# Substitution series on a minibinder against a bacterial DUF3127 protein

Target, a bacterial DUF3127 domain-containing protein: MFKISGILKVKNDTVQVSEKFSKREFVLTDNASMYPQDIMFQLTQDKCSLIDGFNMQDQIEVSFNLRGREWTSPQGEVKYFNTLEAWRIEKVGTPSMGGGIPSGGPTAMSLDPIATPSASTAPSDDDDLPF

Starting binder, 67 residues: SNMSPEEAAYEYMLWAWYIEGGGVFSEKEIEELLREIDRLVNEGKAEEAVKLVLKYLDEYEERLKNQ

Folding the sequences together gives this model.
């Protein structure tokens, strides 16, 4: 499970791919490095509404799955599909009152789930976000 | 829809992963679905692939009701 924060740059309309399958794309600009990256995410079916509460230029945090698959064309060429499947979107800077951390931890979260009691003995890497 | 085989394979992959997230199909069932979609698309049987996708969507909705 992966997370990334950035600026909502593009919010496309929901598209019907077939009778019962809809999808929606949005683009986030990641400014974490010297060269901004414009990163497209997919939302599918009932997840298409996840972006409705956000405006372009909002700072958002996106939780997503990195999905990949090998596909062999009818002509025998091997290709690899990758997608960023978003499943949660939150506005950055909103304090968590209750405190559950969204589950992206086992794959790539920051360390330290709670490792430090707030009291004192922090490990050297600490946890703004335990996992 | 008028998708090329590559576009169809990609779009149906997205759909298959959506229904996986609903928790009513096993990973093995999802893997078998994707393999069958690829076979149908690669054999030029795009209409059959669409029917298979729609059949799985109907089954997904039915399994959700029975939870």

The site lay mostly on the target's strands, presenting aromatic residues (Phe21, Trp71, Phe81) among basic ones (Lys23, Arg67, Arg69, Lys79), with Lys20 and Pro74 in loops. The binder's helix 1 made most of the contacts, and helices 2 and 3 supplied the rest.

Each substitution's effect was inferred from predictions, so neither structures nor outcomes were measured. Every step was compared with the parent, the best design up to that point.

## 1. P5I

Binder Pro5, in helix 1, rested against target Trp71 and Pro74. The predicted consequence of P5I was much weaker binding. The variant could not be placed reliably on the target. Proline's compact ring may have fitted beside the two target rings better than a bulkier side chain could.

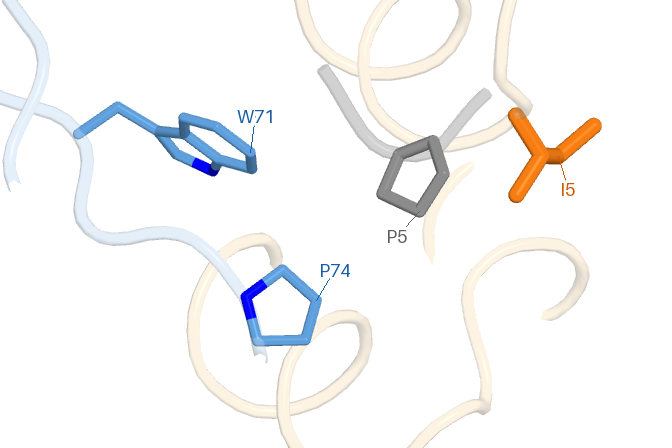
P5I overlaid on the parent's pose, with the old side chain gray, the new one orange, and target Trp71 and Pro74 blue. These views use one predicted model apiece and draw its polar contacts as dashes; some don't hold up in repeat predictions, and the text doesn't count them.

## 2. Y18W

Binder Tyr18, in helix 1, touched target Thr44 and Gln45 and hydrogen-bonded to Asp46. The main point about Y18W was that it sharply weakened the modelled interaction. No dependable binding geometry emerged. Tryptophan kept an aromatic surface, but this polar patch possibly required tyrosine's particular size and shape.

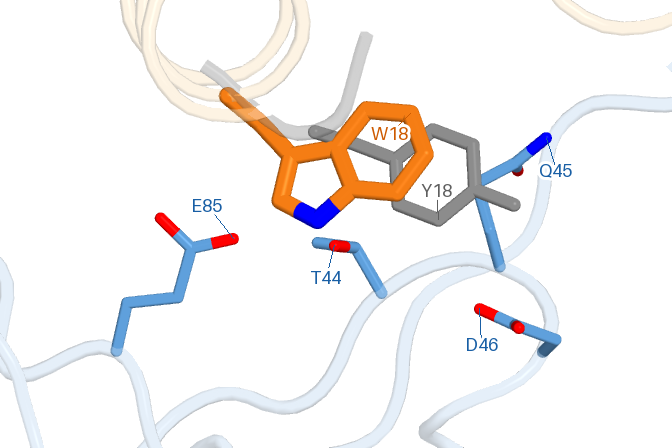
Y18W beside target Thr44, Gln45, Asp46 and Glu85.

## 3. N42D

Binder Asn42, in helix 2, hydrogen-bonded to the backbone of target Thr72. Once N42D was introduced, predicted binding fell steeply, and the binder's placement became uncertain. Aspartate has nearly the same shape but lacks the amide's hydrogen-bond donor, which a backbone carbonyl may have needed.

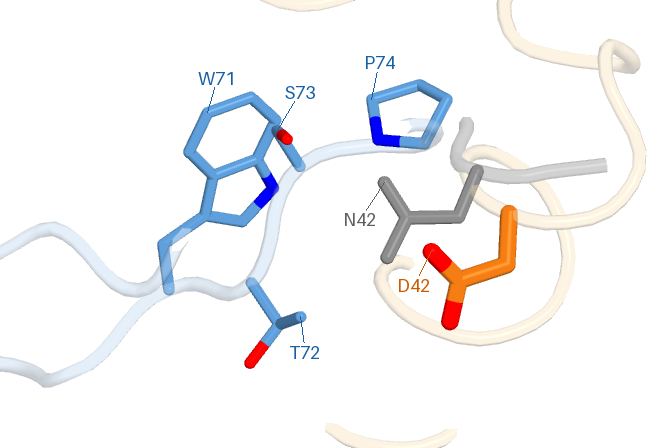
N42D on the parent's pose, near target Trp71, Thr72, Ser73 and Pro74.

## 4. L14Y

Binder Leu14, in helix 1, lay against target Gln42 and Thr83. The computed result of L14Y was weaker binding, with no trustworthy arrangement of the complex. A long, rigid ring was perhaps hard to accommodate where leucine had fitted.

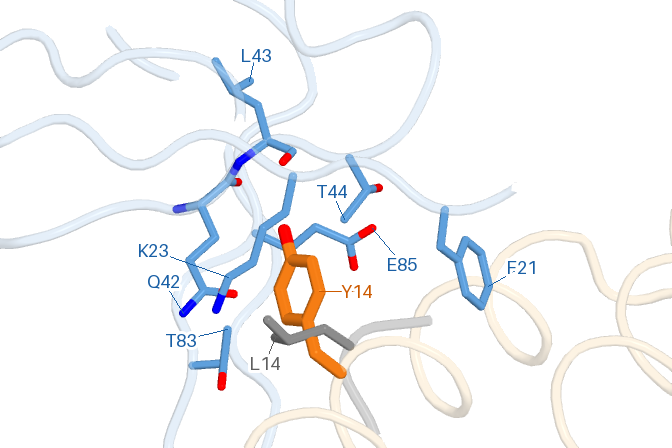
L14Y among target Phe21, Lys23, Gln42, Thr44 and Thr83.

## 5. Y18N

Asparagine replaced binder Tyr18, the neighbour of target Thr44, Gln45 and Asp46. What mattered about Y18N was a large drop in predicted binding. The new contacts could not be established. Although asparagine can form hydrogen bonds, it probably lacked the reach and packing surface of tyrosine.

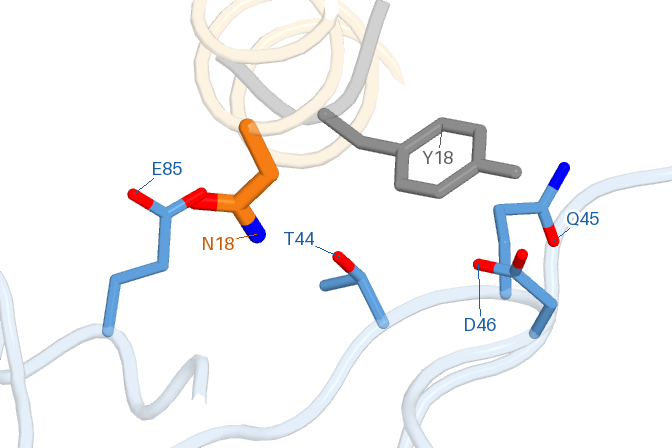
Y18N superimposed on the parent, with target Thr44, Gln45 and Asp46.

## 6. L14I

Binder Leu14, which contacted target Gln42 and Thr83, was exchanged for its isomer. With L14I in place, the modelled interaction weakened greatly and had no well-defined geometry. Isoleucine branches closer to the backbone and favors helices less. Together with step 4, this suggested that leucine's shape mattered beyond its hydrophobicity.

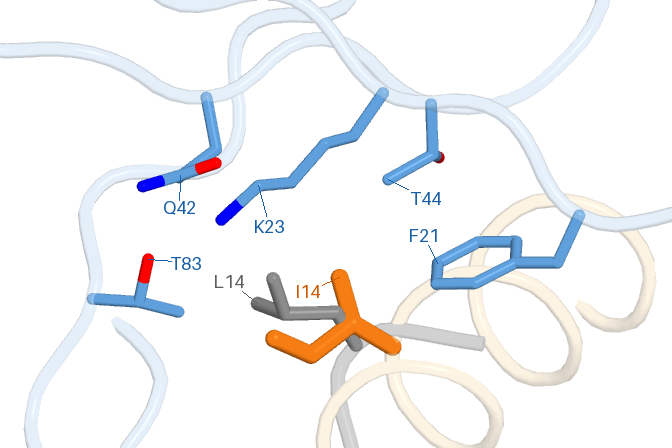
L14I on the parent's pose, near target Phe21, Gln42 and Thr83.

## 7. L34K

Binder Leu34, in helix 2, leaned on target Arg69. The expected consequence of L34K was weaker binding. The binder's position was unresolved, but repulsion between the new lysine and that arginine was a plausible cause.

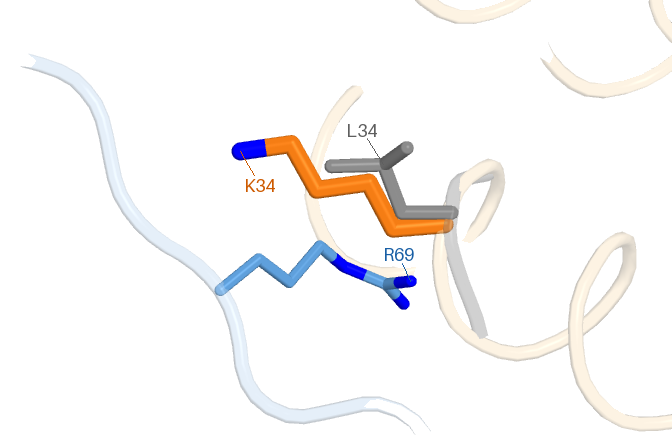
L34K overlaid on the parent, beside target Arg69.

## 8. Y18S

Serine replaced binder Tyr18, whose contacts spanned target Thr44, Gln45 and Asp46. The finding for Y18S was a far weaker predicted interaction, without a reliable placement. A hydroxyl so near the backbone presumably could not stand in for the whole side chain. Tyrosine had now outperformed both larger and smaller residues, and the starting design remained the parent.

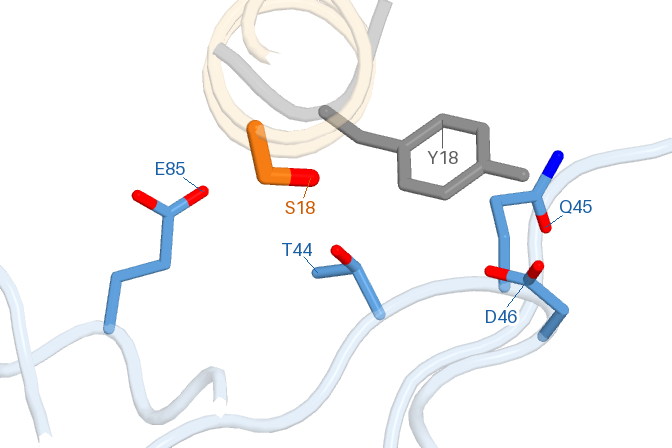
Y18S on the parent's pose, with target Thr44, Gln45 and Asp46.

## 9. L34F

Binder Leu34 had target Arg69 as its only partner across the interface. Once L34F was introduced, the predicted interaction strengthened, and the variant became the parent.

Phe34 still lay against Arg69, and its ring may have offered a better surface for the flat, cationic guanidinium group. Elsewhere, binder Met13 gained contact with target Trp71, binder Trp17 with target Phe81, and binder Leu54 with target Lys20, so a small shift in seating may also have contributed.

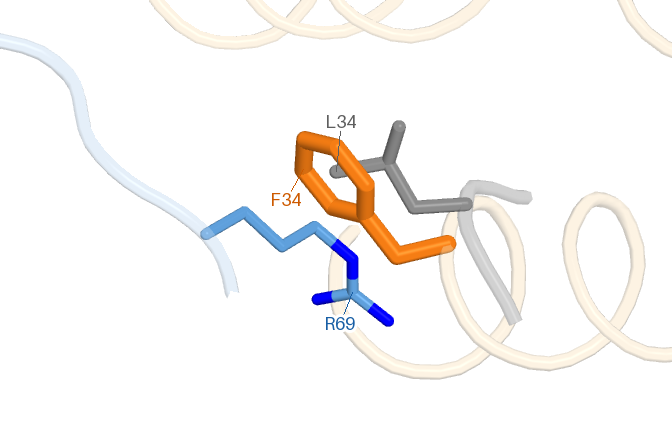
L34F next to target Arg69.

## 10. D38W

Binder Asp38, in helix 2, formed a salt bridge with target Arg69. The computed consequence of D38W was roughly preserved binding, and the parent was kept.

Trp38 spread across target Arg69, Glu70 and Trp71. That arginine also gained packing from binder Trp17 and a salt bridge from binder Glu31, which possibly offset the lost charge pair.

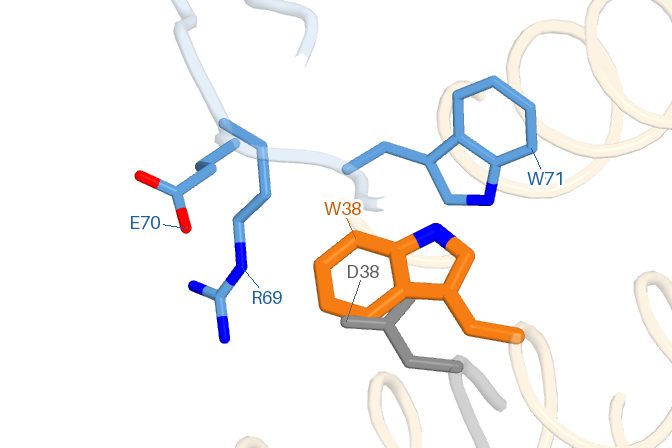
D38W with target Arg69, Glu70 and Trp71.

## 11. E6Y

Binder Glu6, in helix 1, touched target Trp71, Lys79 and Phe81, forming a salt bridge with the lysine. The point to note about E6Y was that it weakened the predicted interaction. Tyr6 reached the same residues but lost the salt bridge, suggesting that the charge was worth more here than an added ring.

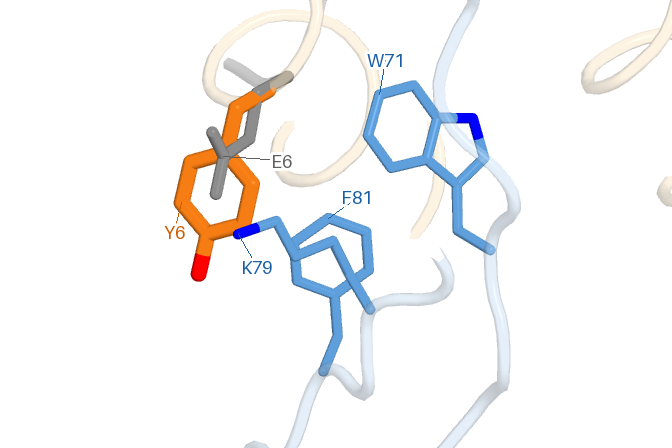
E6Y among target Trp71, Lys79 and Phe81.

## 12. E20L

Binder Glu20, in helix 1, paired its charge with target Arg67. After E20L was made, modelled binding became much weaker, and no credible complex was obtained. Leucine could not complement the arginine's charge, which may have accounted for the loss.

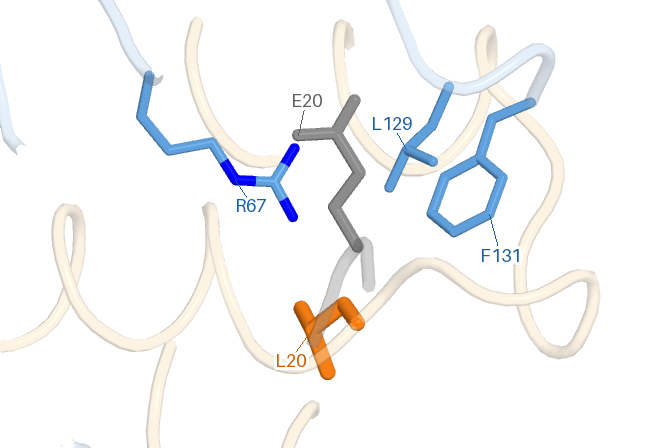
E20L superimposed on the parent, with target Arg67, Leu129 and Phe131.

## 13. M13Y

Binder Met13, in helix 1, sat among target Arg69, Trp71 and Phe81. The predicted result of M13Y was stronger binding, and it was carried forward with L34F.

Tyr13 kept the same partners, while binder Tyr18 picked up contact with target Thr44. An aromatic ring with a polar tip probably suited this cluster of rings and an arginine better than flexible methionine did.

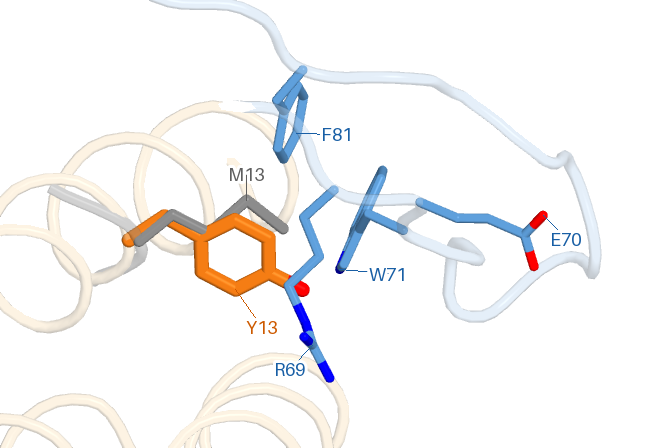
M13Y among target Arg69, Glu70, Trp71 and Phe81.

## 14. W15M

Binder Trp15, in helix 1, contacted target Val17, Phe21, Ser22 and Gln45. The key observation for W15M was that it strengthened the modelled interaction, so it joined L34F and M13Y in the parent.

Met15 touched only target Phe21. Binder Tyr18 gained contact with that ring but lost its hydrogen bond to target Asp46. Binder Val53 left Phe21, and binder Leu54 moved from target Lys20 to Glu19. The contacts alone did not explain the gain, though a slimmer side chain may have let the helix settle more comfortably.

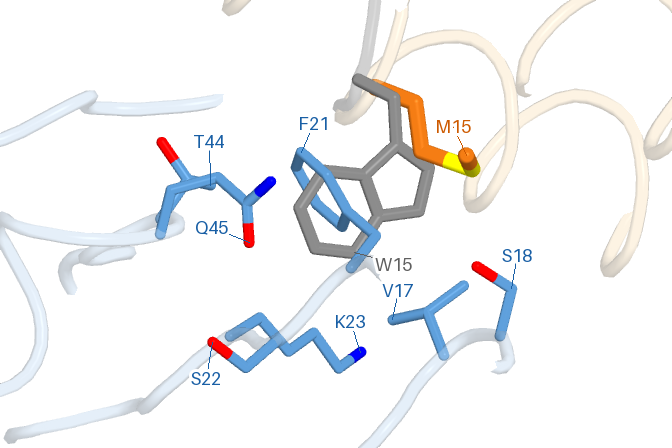
W15M near target Val17, Phe21, Ser22 and Gln45.

## 15. D58E

Binder Asp58, in helix 3, made a salt bridge with target Lys20. Once D58E was introduced, predicted binding persisted at about the same level, and the parent was retained. Glu58 found no consistent target partner, and binder Leu54 lost touch with target Glu19. These loop contacts apparently contributed little.

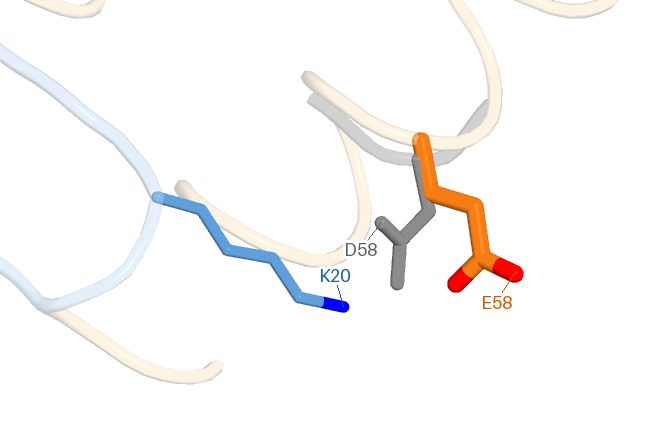
D58E beside target Lys20.

## 16. P5Y

Binder Pro5 still rested on target Trp71 and Pro74. The computed consequence of P5Y was weaker binding, so proline stayed.

Tyr5 kept both partners. Binder Ala9 gained contact with target Phe81, and binder Glu11 and Met15 with target Val17. The added contacts did not explain the decline, but as in step 1, proline's compactness or rigidity near the start of the helix may have mattered.

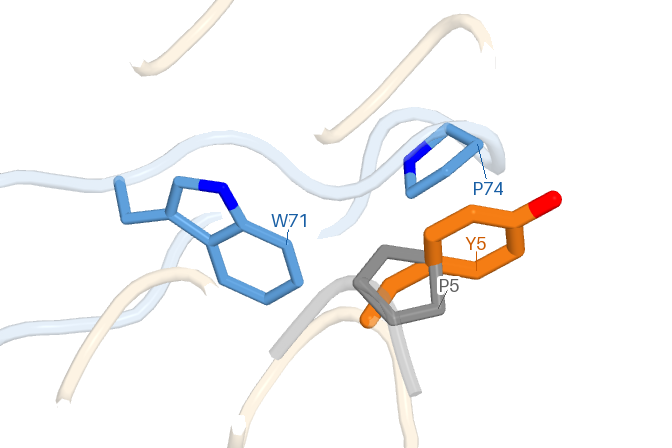
P5Y against target Trp71 and Pro74.

## Final design and the target's preferences

The best design was the step 14 variant, combining M13Y, W15M and L34F. It was predicted to bind far better than the start, with a confidently modelled interface.

Final sequence: SNMSPEEAAYEYYLMAWYIEGGGVFSEKEIEELFREIDRLVNEGKAEEAVKLVLKYLDEYEERLKNQ

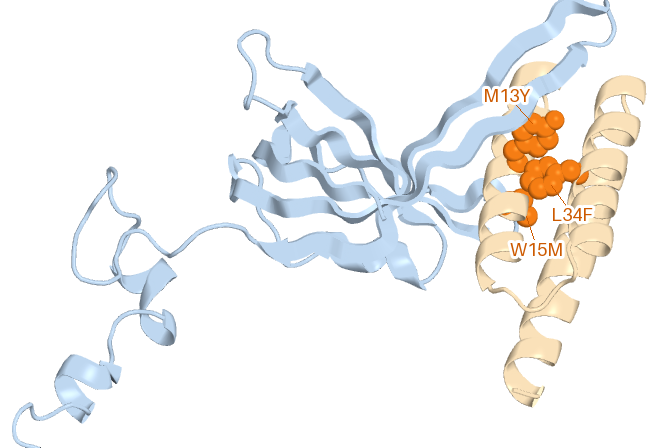
The final complex, with the target pale blue, the binder pale orange, and the side chains changed by M13Y, W15M and L34F as orange spheres.

The predictions favored close coverage of target Arg69, Trp71 and Phe81. Aromatic residues suited binder positions 13 and 34, and Tyr13 also hydrogen-bonded to Arg69 in the final complex. Nearby, the binder did best with compact Pro5, acidic Glu6 facing target Lys79, and the Asn42 amide at the backbone of target Thr72.

Further along helix 1, the preferred binder residues were Leu14, the slimmer Met15, Tyr18 and Glu20, although Tyr18's hydrogen bond and Glu20's salt bridge were absent from the final interface. Binder Ala9, Tyr10, Glu11 and Trp17 also made contacts but were never varied, while positions 38 and 58 each tolerated the one substitution tried.

The predictions argued against bulk at binder position 5, reshaping 14 or 18, removing the acid at 6 or 20, a positive charge at 34, and a negative charge at 42. Matching shape and charge appeared to matter more to this target than simply adding contacts.